Designing an antibody Fv against a DUF3253 domain-containing protein from Aureimonas

Target sequence: MSKDIRDRIISMVEERAERPVDPAEIARSLVGSDEKQWRLLMTPIRREAIKLAEKGRVVLLRKGRQIDPADLRGVYRISSAAAAGAGKSASVLPVNQ

Starting Fv, with heavy chain (HC) and light chain (LC) each numbered sequentially: VH: DVQLQESGPSLVKPSQTLSLTCSVTGDSIRRGSWSWIRKFPGNRLEYMGYVDDDGGAGYNPSLKSRISITRDTSKNQYYLDLNSVTTEDTATYYCANRGLKYWGQGTLVTVSA VL: DIVLTQSPATLSVTPGNSVSLSCRASQSVDEFVHWYQQKSHESPRLLIKATDVLESGIPSRFSGSGSGTDFTLSINSVETEDFGMYFCQQTVSDIYTFGGGTKLEIK

The two are predicted to dock like this:
């Protein structure tokens, strides 16, 4: 379960390149469109996303800005560390994105 | 280069309200959540609560009806109000960001008659 | 509430020797345990986040390990600047909790 969620987060974030991924999209990709089913995954997805962000594999976005995983609350999105400019050598700023 | 600094009284009488200010420089308090922590005599740390980036707050249930954490984004400050204090509230009070990476220097508050 | 129990309460060590500090949680906290150092008259200093991620500027002689309920902070070749209090802390709950601390002192 945890590995499946973690792998899906990484694969979806990498497929999107520049476009942040909504956690609900990840949940639906794992168990389908029945809201009662995919809502059960929202907490596990949040946990795995935080772990990945702490290890530098993804970045967490709130209100369009990258946040520290410790500040994560409410609505958020997930992006690739490379695409979000965290790995961009000259600039992390989204002005080019 | 985020810096936090606590300010307020060092002595408060029982039954009064303890009011502290955290002044933040190097970042806007509109970003992220901001915490209050206290350290009792005997080295026990207690997380008191936080104010979030929307102005909402979360509180330690042990303090629930006595605590209020608020902010003033125009001054880049956030505040602790602890009502009805007793001598058991004697502690060093710290402000810190939510991730507890940046801490103020701490201010000792003694509650005594 | 998630209770974090640190042991030993005090650990006496000769500089140059290595030590391990224990933190045990009353229920699973996954990998969300963080370690702090606090010297006399100073604020806590974040050493390690999320079990094993060393904070920038922290010497590599510090390391962390564990998962679930059982966590360890290790200090390889203790230096005189390392003496002080060490706390573990969890972030699984919205209101964080800290362990009771381990005092690291010179033997």
């Amino acid at each position: 379960m945890s590995k499946d969620i973690r792998d899906r987060i990484i694969s979806m974030v990498e497929e999107r390149a520049e476009r942040p991924v909504d956690p609900a999209e990840i949940a639906r990709s794992l168990v389908g469109s029945d809201e009662k089913q995919w809502r059960l995954l929202m907490t596990p997805i949040r946990r795995e996303a935080i772990k990945l962000a702490e290890k530098g594999r993804v970045v967490l976005l709130r209100k369009g800005r990258q946040i520290d995983p410790a500040d994560l609350r409410g609505v958020y999105r997930i992006s690739s560390a490379a695409a979000a400019g965290a790995g961009k050598s000259a600039s992390v700023l989204p002005v080019n994105q | 280069d985020v810096q936090l600094q606590e300010s307020g009284p060092s002595l408060v009488k029982p039954s009064q309200t303890l009011s502290l200010t955290c002044s933040v420089t190097g970042d806007s308090i509109r970003r992220g959540s901001w915490s209050w922590i206290r350290k009792f005599p005997g080295n026990r740390l207690e997380y008191m609560g936080y104010v979030d980036d929307d102005g909402g707050a979360g509180y330690n249930p042990s303090l629930k009806s006595r605590i209020s954490i608020t902010r003033d984004t125009s001054k880049n400050q956030y505040y602790l109000d602890l009502n009805s204090v007793t001598t058991e509230d004697t502690a060093t009070y710290y402000c810190a960001n939510r991730g507890l990476k940046y801490w103020g220097q701490g201010t000792l508050v003694t509650v005594s008659a | 509430d998630i209770v974090l129990t640190q042991s030993p309460a005090t650990l006496s060590v000769t500089p140059g020797n290595s030590v391990s500090l224990s933190c045990r949680a009353s229920q699973s906290v996954d990998e969300f345990v963080h370690w702090y150092q606090q010297k006399s008259h100073e604020s806590p200093r974040l050493l390690i986040k999320a079990t094993d991620v060393l904070e920038s500027g922290i010497p590599s002689r510090f390391s962390g390990s564990g998962s679930g309920t059982d966590f360890t902070l290790s200090i390889n070749s203790v230096e005189t600047e390392d003496f002080g209090m060490y706390f573990c802390q969890q972030t699984v709950s919205d209101i964080y909790t800290f362990g009771g601390g381990t005092k690291l002192e010179i033997k």

Every structure and outcome here was predicted by computation, and none was measured.

Candidate 1 combined HC p.Ser33Tyr, HC p.Asp52Gln and LC p.Lys49Asn. HC Ser33 had made a backbone hydrogen bond to target Asp71, while HC Asp52 and LC Lys49 had formed salt bridges with target Arg73 and Glu54, respectively. The candidate scored far below the starting design. No reliable complex emerged; removing the paired charges was a plausible cause, but no single change could be blamed.

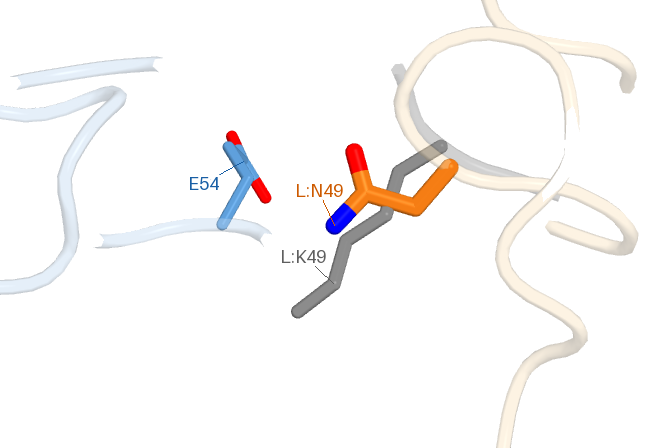
LC p.Lys49Asn overlaid on the earlier pose beside target Glu54, with the old side chain gray, the new one orange and the target blue. Each close-up shows one of several predicted models, with close polar atoms joined by dashes; the text counts only contacts that most of the models share.

Candidate 2 carried HC p.Asp54Gln, HC p.Arg98Val and LC p.Val53Trp. HC Asp54 had paired with target Arg62, Lys63 and Arg73, HC Arg98 had rested on target Ala70 and Asp71, and LC Val53 on target Lys55. Binding was predicted to be much weaker. The Fv could not be placed with confidence, leaving lost charge, lost packing and added bulk as possible explanations.

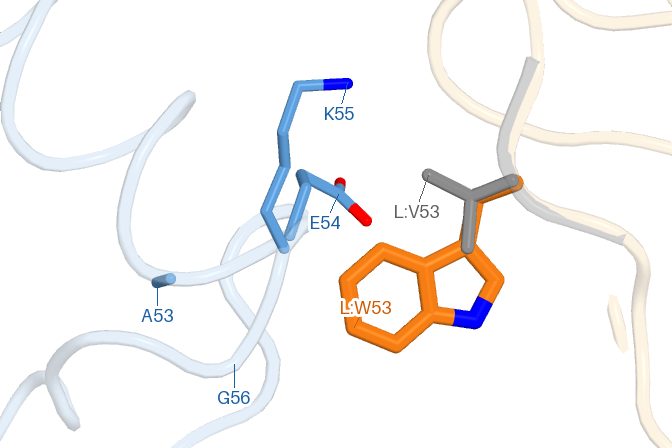
LC p.Val53Trp overlaid on the earlier pose, with target Ala53, Glu54, Lys55 and Gly56.

Candidate 3 introduced HC p.Gly99Ser in CDR-H3, where glycine had grazed target Ala70. It scored above the starting design and was carried forward. Serine lightly touched target Asp68 and Ala70, and HC Asp53 gained a salt bridge to target Lys63. A small polar side chain may have steadied the loop without crowding it.

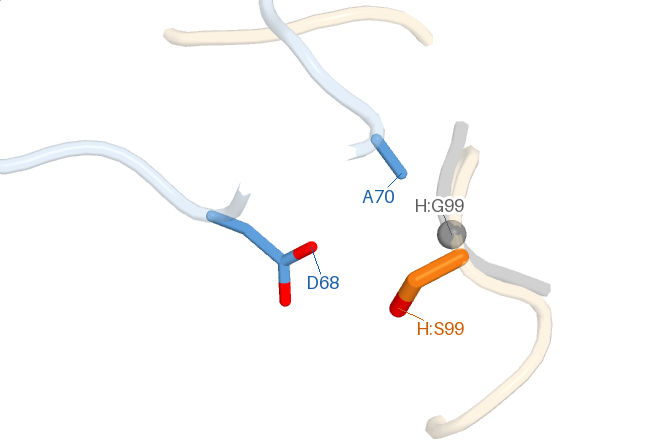
HC p.Gly99Ser with target Asp68 and Ala70.

Candidate 4 made the change LC p.Tyr96His in CDR-L3, where tyrosine had only brushed target Ala70. This was predicted to be strongly deleterious. Histidine made no consistent target contact, while HC Arg98 gained packing against target Asp71. These small differences did not explain so large a loss.

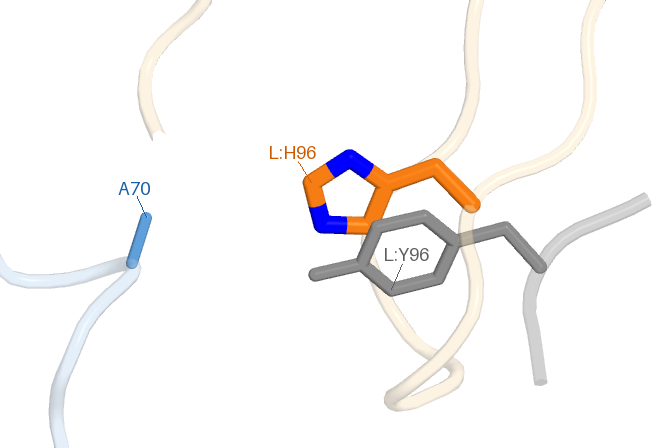
LC p.Tyr96His with target Ala70.

Candidate 5 tested LC p.Lys49Val, at the framework lysine that had paired with target Glu54. It scored far below the best design so far and gave no trustworthy pose. Neither valine nor the asparagine of candidate 1 could supply a positive charge, suggesting that this salt bridge mattered despite lying outside the CDRs.

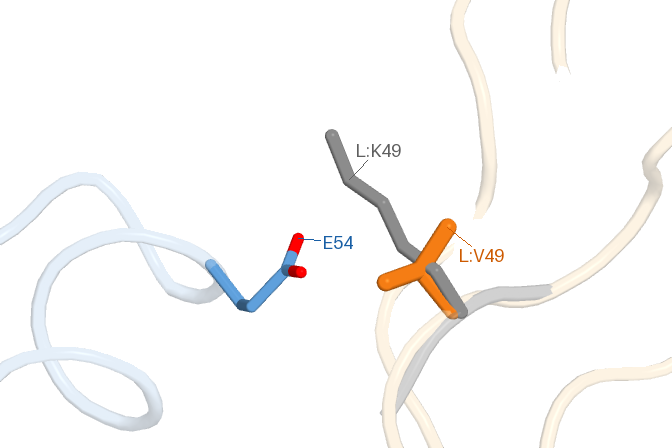
LC p.Lys49Val overlaid on the earlier pose, with target Glu54.

Candidate 6 introduced HC p.Asp54Thr in CDR-H2, where aspartate had been bridging to target Lys63 and Arg73. It was predicted to bind more weakly. Threonine only skimmed target Arg73, and neighboring HC Asp53 lost its bridge to target Lys63. This basic patch apparently preferred a carboxylate to a neutral hydroxyl.

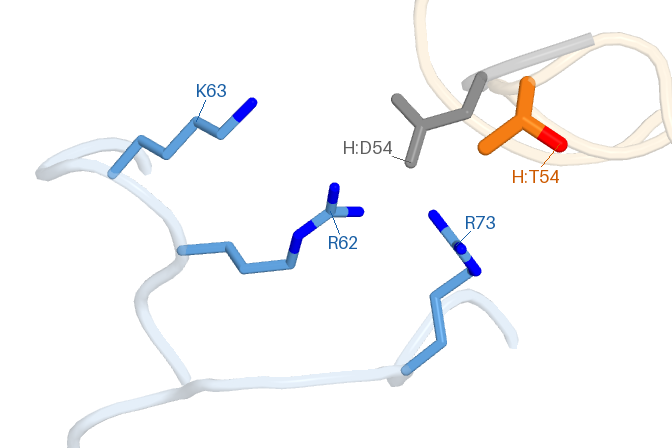
HC p.Asp54Thr with target Arg62, Lys63 and Arg73.

Candidate 7 combined HC p.Ser33Gly with LC p.Asp30Asn and LC p.Phe32Trp in CDR-L1. HC Ser33 had made its backbone hydrogen bond to target Asp71, LC Asp30 had paired with target Lys51, and LC Phe32 had lain against the target helix at Arg47, Ile50 and Lys51. Together the changes were predicted to be strongly deleterious. Without a dependable structure, extra flexibility, lost charge and a larger ring all remained suspects.

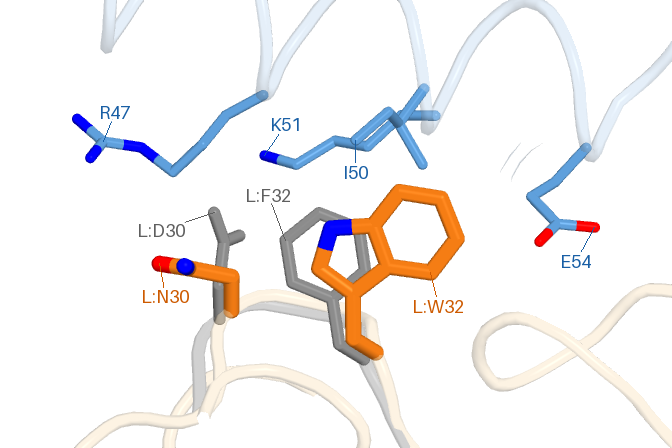
LC p.Phe32Trp and LC p.Asp30Asn overlaid on the earlier pose, with target Arg47, Ile50, Lys51 and Glu54.

Candidate 8 tested HC p.Ser99Gln, replacing the serine that had lightly touched target Asp68 and Ala70. Much weaker binding was predicted. The complex was too uncertain to read contacts from, but glutamine may have been too long for a space that accepted glycine and serine.

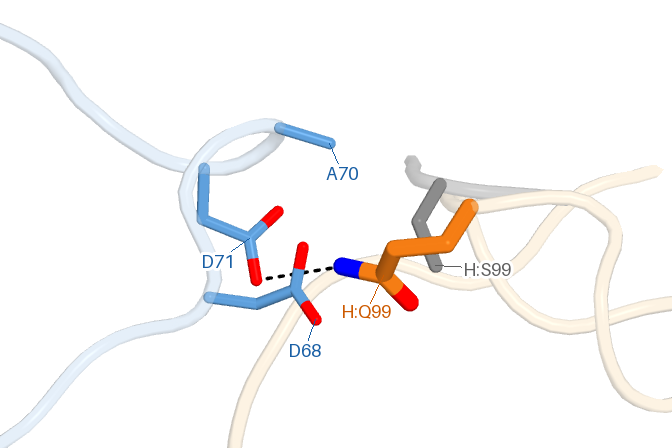
HC p.Ser99Gln with target Asp68, Ala70 and Asp71.

Candidate 9 introduced HC p.Ser33Phe in CDR-H1, at the backbone hydrogen bond to target Asp71. It was predicted to bind more tightly and became the best design so far. Phenylalanine kept that bond and packed against target Asp71 and Arg73. Target Arg73 also changed partners: it lost packing with HC Asp52 and bridges to HC Asp53 and Asp54, but gained packing and a hydrogen bond with HC Tyr50 and a bridge to LC Asp94. The benefit probably came from the ring's broad surface and this rearrangement. The similar tyrosine in candidate 1 may have been undone by its hydroxyl or by the accompanying changes.

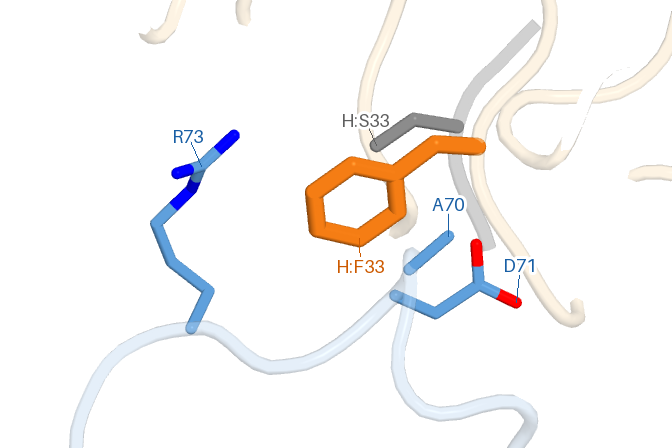
HC p.Ser33Phe with target Ala70, Asp71 and Arg73.

Candidate 10 carried LC p.Asp30Glu. The aspartate had paired with target Lys51 while sitting near the like-charged target Glu48. The candidate scored below the best design so far. Glutamate bridged to both target Arg47 and Lys51, but LC Glu31 lost its packing against target Lys51, as did LC Phe32 against target Arg47. The added salt bridge seemingly did not repay the disturbed packing.

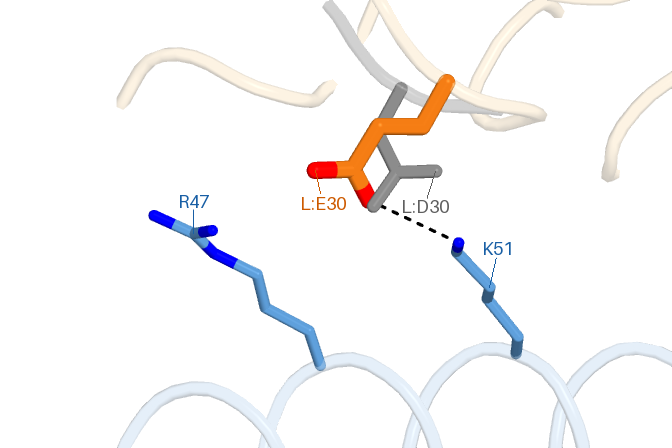
LC p.Asp30Glu with target Arg47 and Lys51.

Candidate 11 tested HC p.Arg98Leu in CDR-H3, where arginine had rested on target Ala70, close to the like charge of target Arg73. The change was predicted to be strongly deleterious, and no reliable pose was found. Arginine's reach or polarity may have outweighed any repulsion, a reading also consistent with the valine in candidate 2.

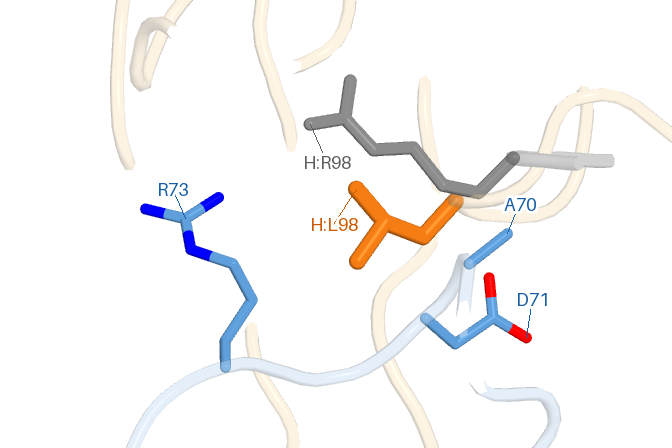
HC p.Arg98Leu with target Ala70, Asp71 and Arg73.

Candidate 12 introduced HC p.Gly32Arg in CDR-H1, where glycine had grazed target Asp71. It was predicted to be about neutral and was not kept. Arginine likewise only grazed that aspartate, and LC Asp94 lost its bridge to target Arg73. Merely placing opposite charges near each other appeared to offer little.

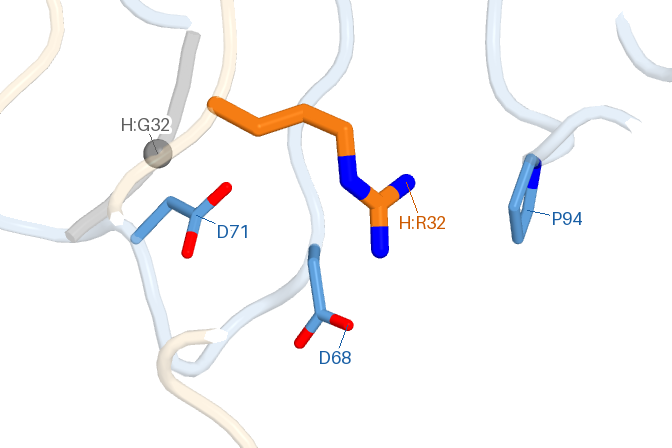
HC p.Gly32Arg with target Asp68, Asp71 and Pro94.

Candidate 13 made the change LC p.Glu55Met in CDR-L2, at a residue with no persistent target contact. It scored about level with the best design so far, which was retained. Methionine also made no lasting contact, probably explaining the indifference.

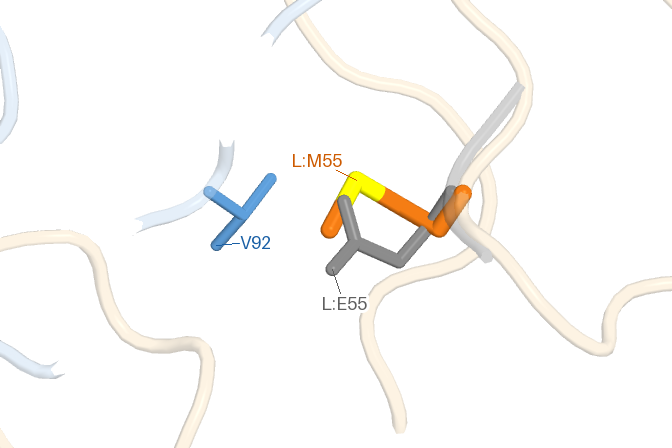
LC p.Glu55Met with target Val92, the earlier binder overlaid on the new pose.

Candidate 14 combined HC p.Asp53Glu, HC p.Ser99Ala and LC p.Asp52Tyr. HC Asp53 had bridged to target Arg62 and Lys63, HC Ser99 had by then formed a hydrogen bond to target Asp68, and LC Asp52 had paired with target Lys55. The candidate was predicted to bind far more weakly. Its placement was uncertain, and disruption of any of these polar contacts could have contributed.

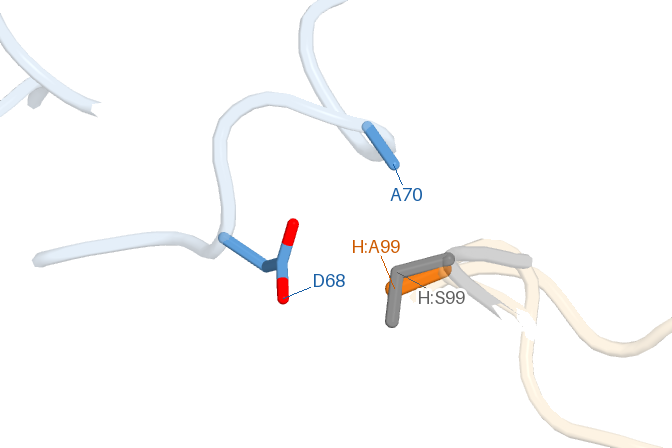
HC p.Ser99Ala overlaid on the earlier pose, with target Asp68 and Ala70.

Candidate 15 carried HC p.Gly58Tyr in CDR-H2, LC p.Glu55Met in CDR-L2 and LC p.Val92Leu in CDR-L3. None of the old residues had touched the target consistently. It scored above the best design so far, and all three changes were kept. HC Tyr58 lay against target Arg73 and hydrogen-bonded to it, while LC Leu92 reached target Arg47. HC Phe33 lost its backbone bond to target Asp71 but gained contact with target Leu72, and LC Lys49 packed against target Glu54. Since the methionine alone had been neutral, the tyrosine, the leucine or both probably supplied the gain.

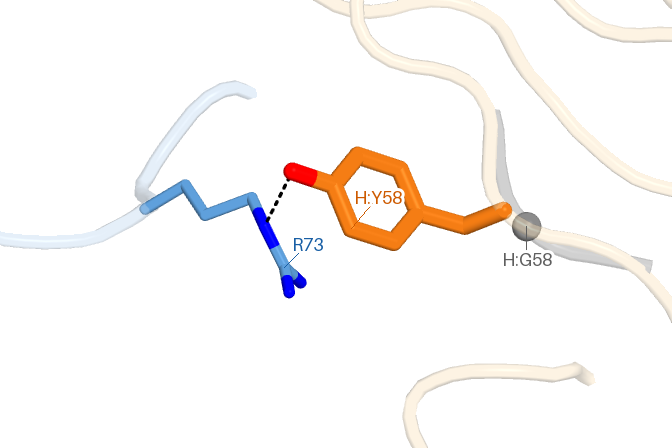
HC p.Gly58Tyr with target Arg73.

Candidate 15 was the best design overall, scoring far above the start with a confidently modelled interface. It carried HC p.Ser33Phe, p.Gly58Tyr and p.Gly99Ser, together with LC p.Glu55Met and p.Val92Leu.

Final sequence: VH: DVQLQESGPSLVKPSQTLSLTCSVTGDSIRRGFWSWIRKFPGNRLEYMGYVDDDGGAYYNPSLKSRISITRDTSKNQYYLDLNSVTTEDTATYYCANRSLKYWGQGTLVTVSA VL: DIVLTQSPATLSVTPGNSVSLSCRASQSVDEFVHWYQQKSHESPRLLIKATDVLMSGIPSRFSGSGSGTDFTLSINSVETEDFGMYFCQQTLSDIYTFGGGTKLEIK

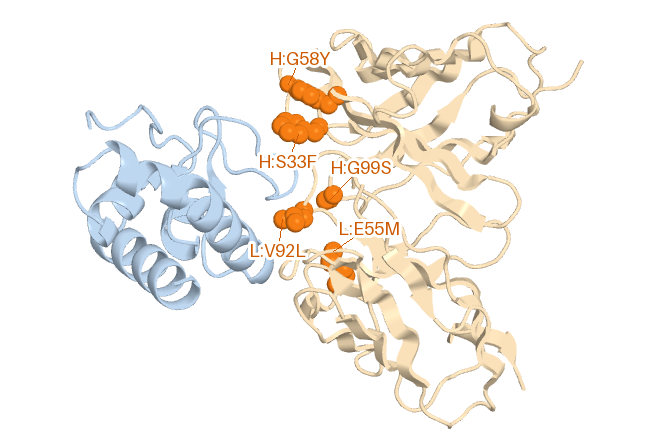
The final complex, with the target pale blue, the binder pale orange and side chains differing from the start as orange spheres.

Against this target's loop residues, the predictions favored acids at HC 53 and 54 facing target Arg62 and Lys63, and a cluster of HC Phe33, Tyr50 and Tyr58 with LC Asp94 around target Arg73. Near target Ala70, they favored arginine at HC 98, a small serine at HC 99 and, for unclear reasons, tyrosine at LC 96.

Along the target helix, the favored design matched charges, with LC Asp30 facing target Lys51, LC Lys49 facing target Glu54, and LC Glu31 and Asp52 facing target Lys55. LC Phe32 and Leu92 added nonpolar packing around target Arg47. The predictions argued against neutralizing LC Lys49 or HC Asp54, lengthening LC Asp30 or HC Ser99, and making HC Arg98 aliphatic. Overall, they favored adding packing around the target's arginines while keeping its charged patches paired.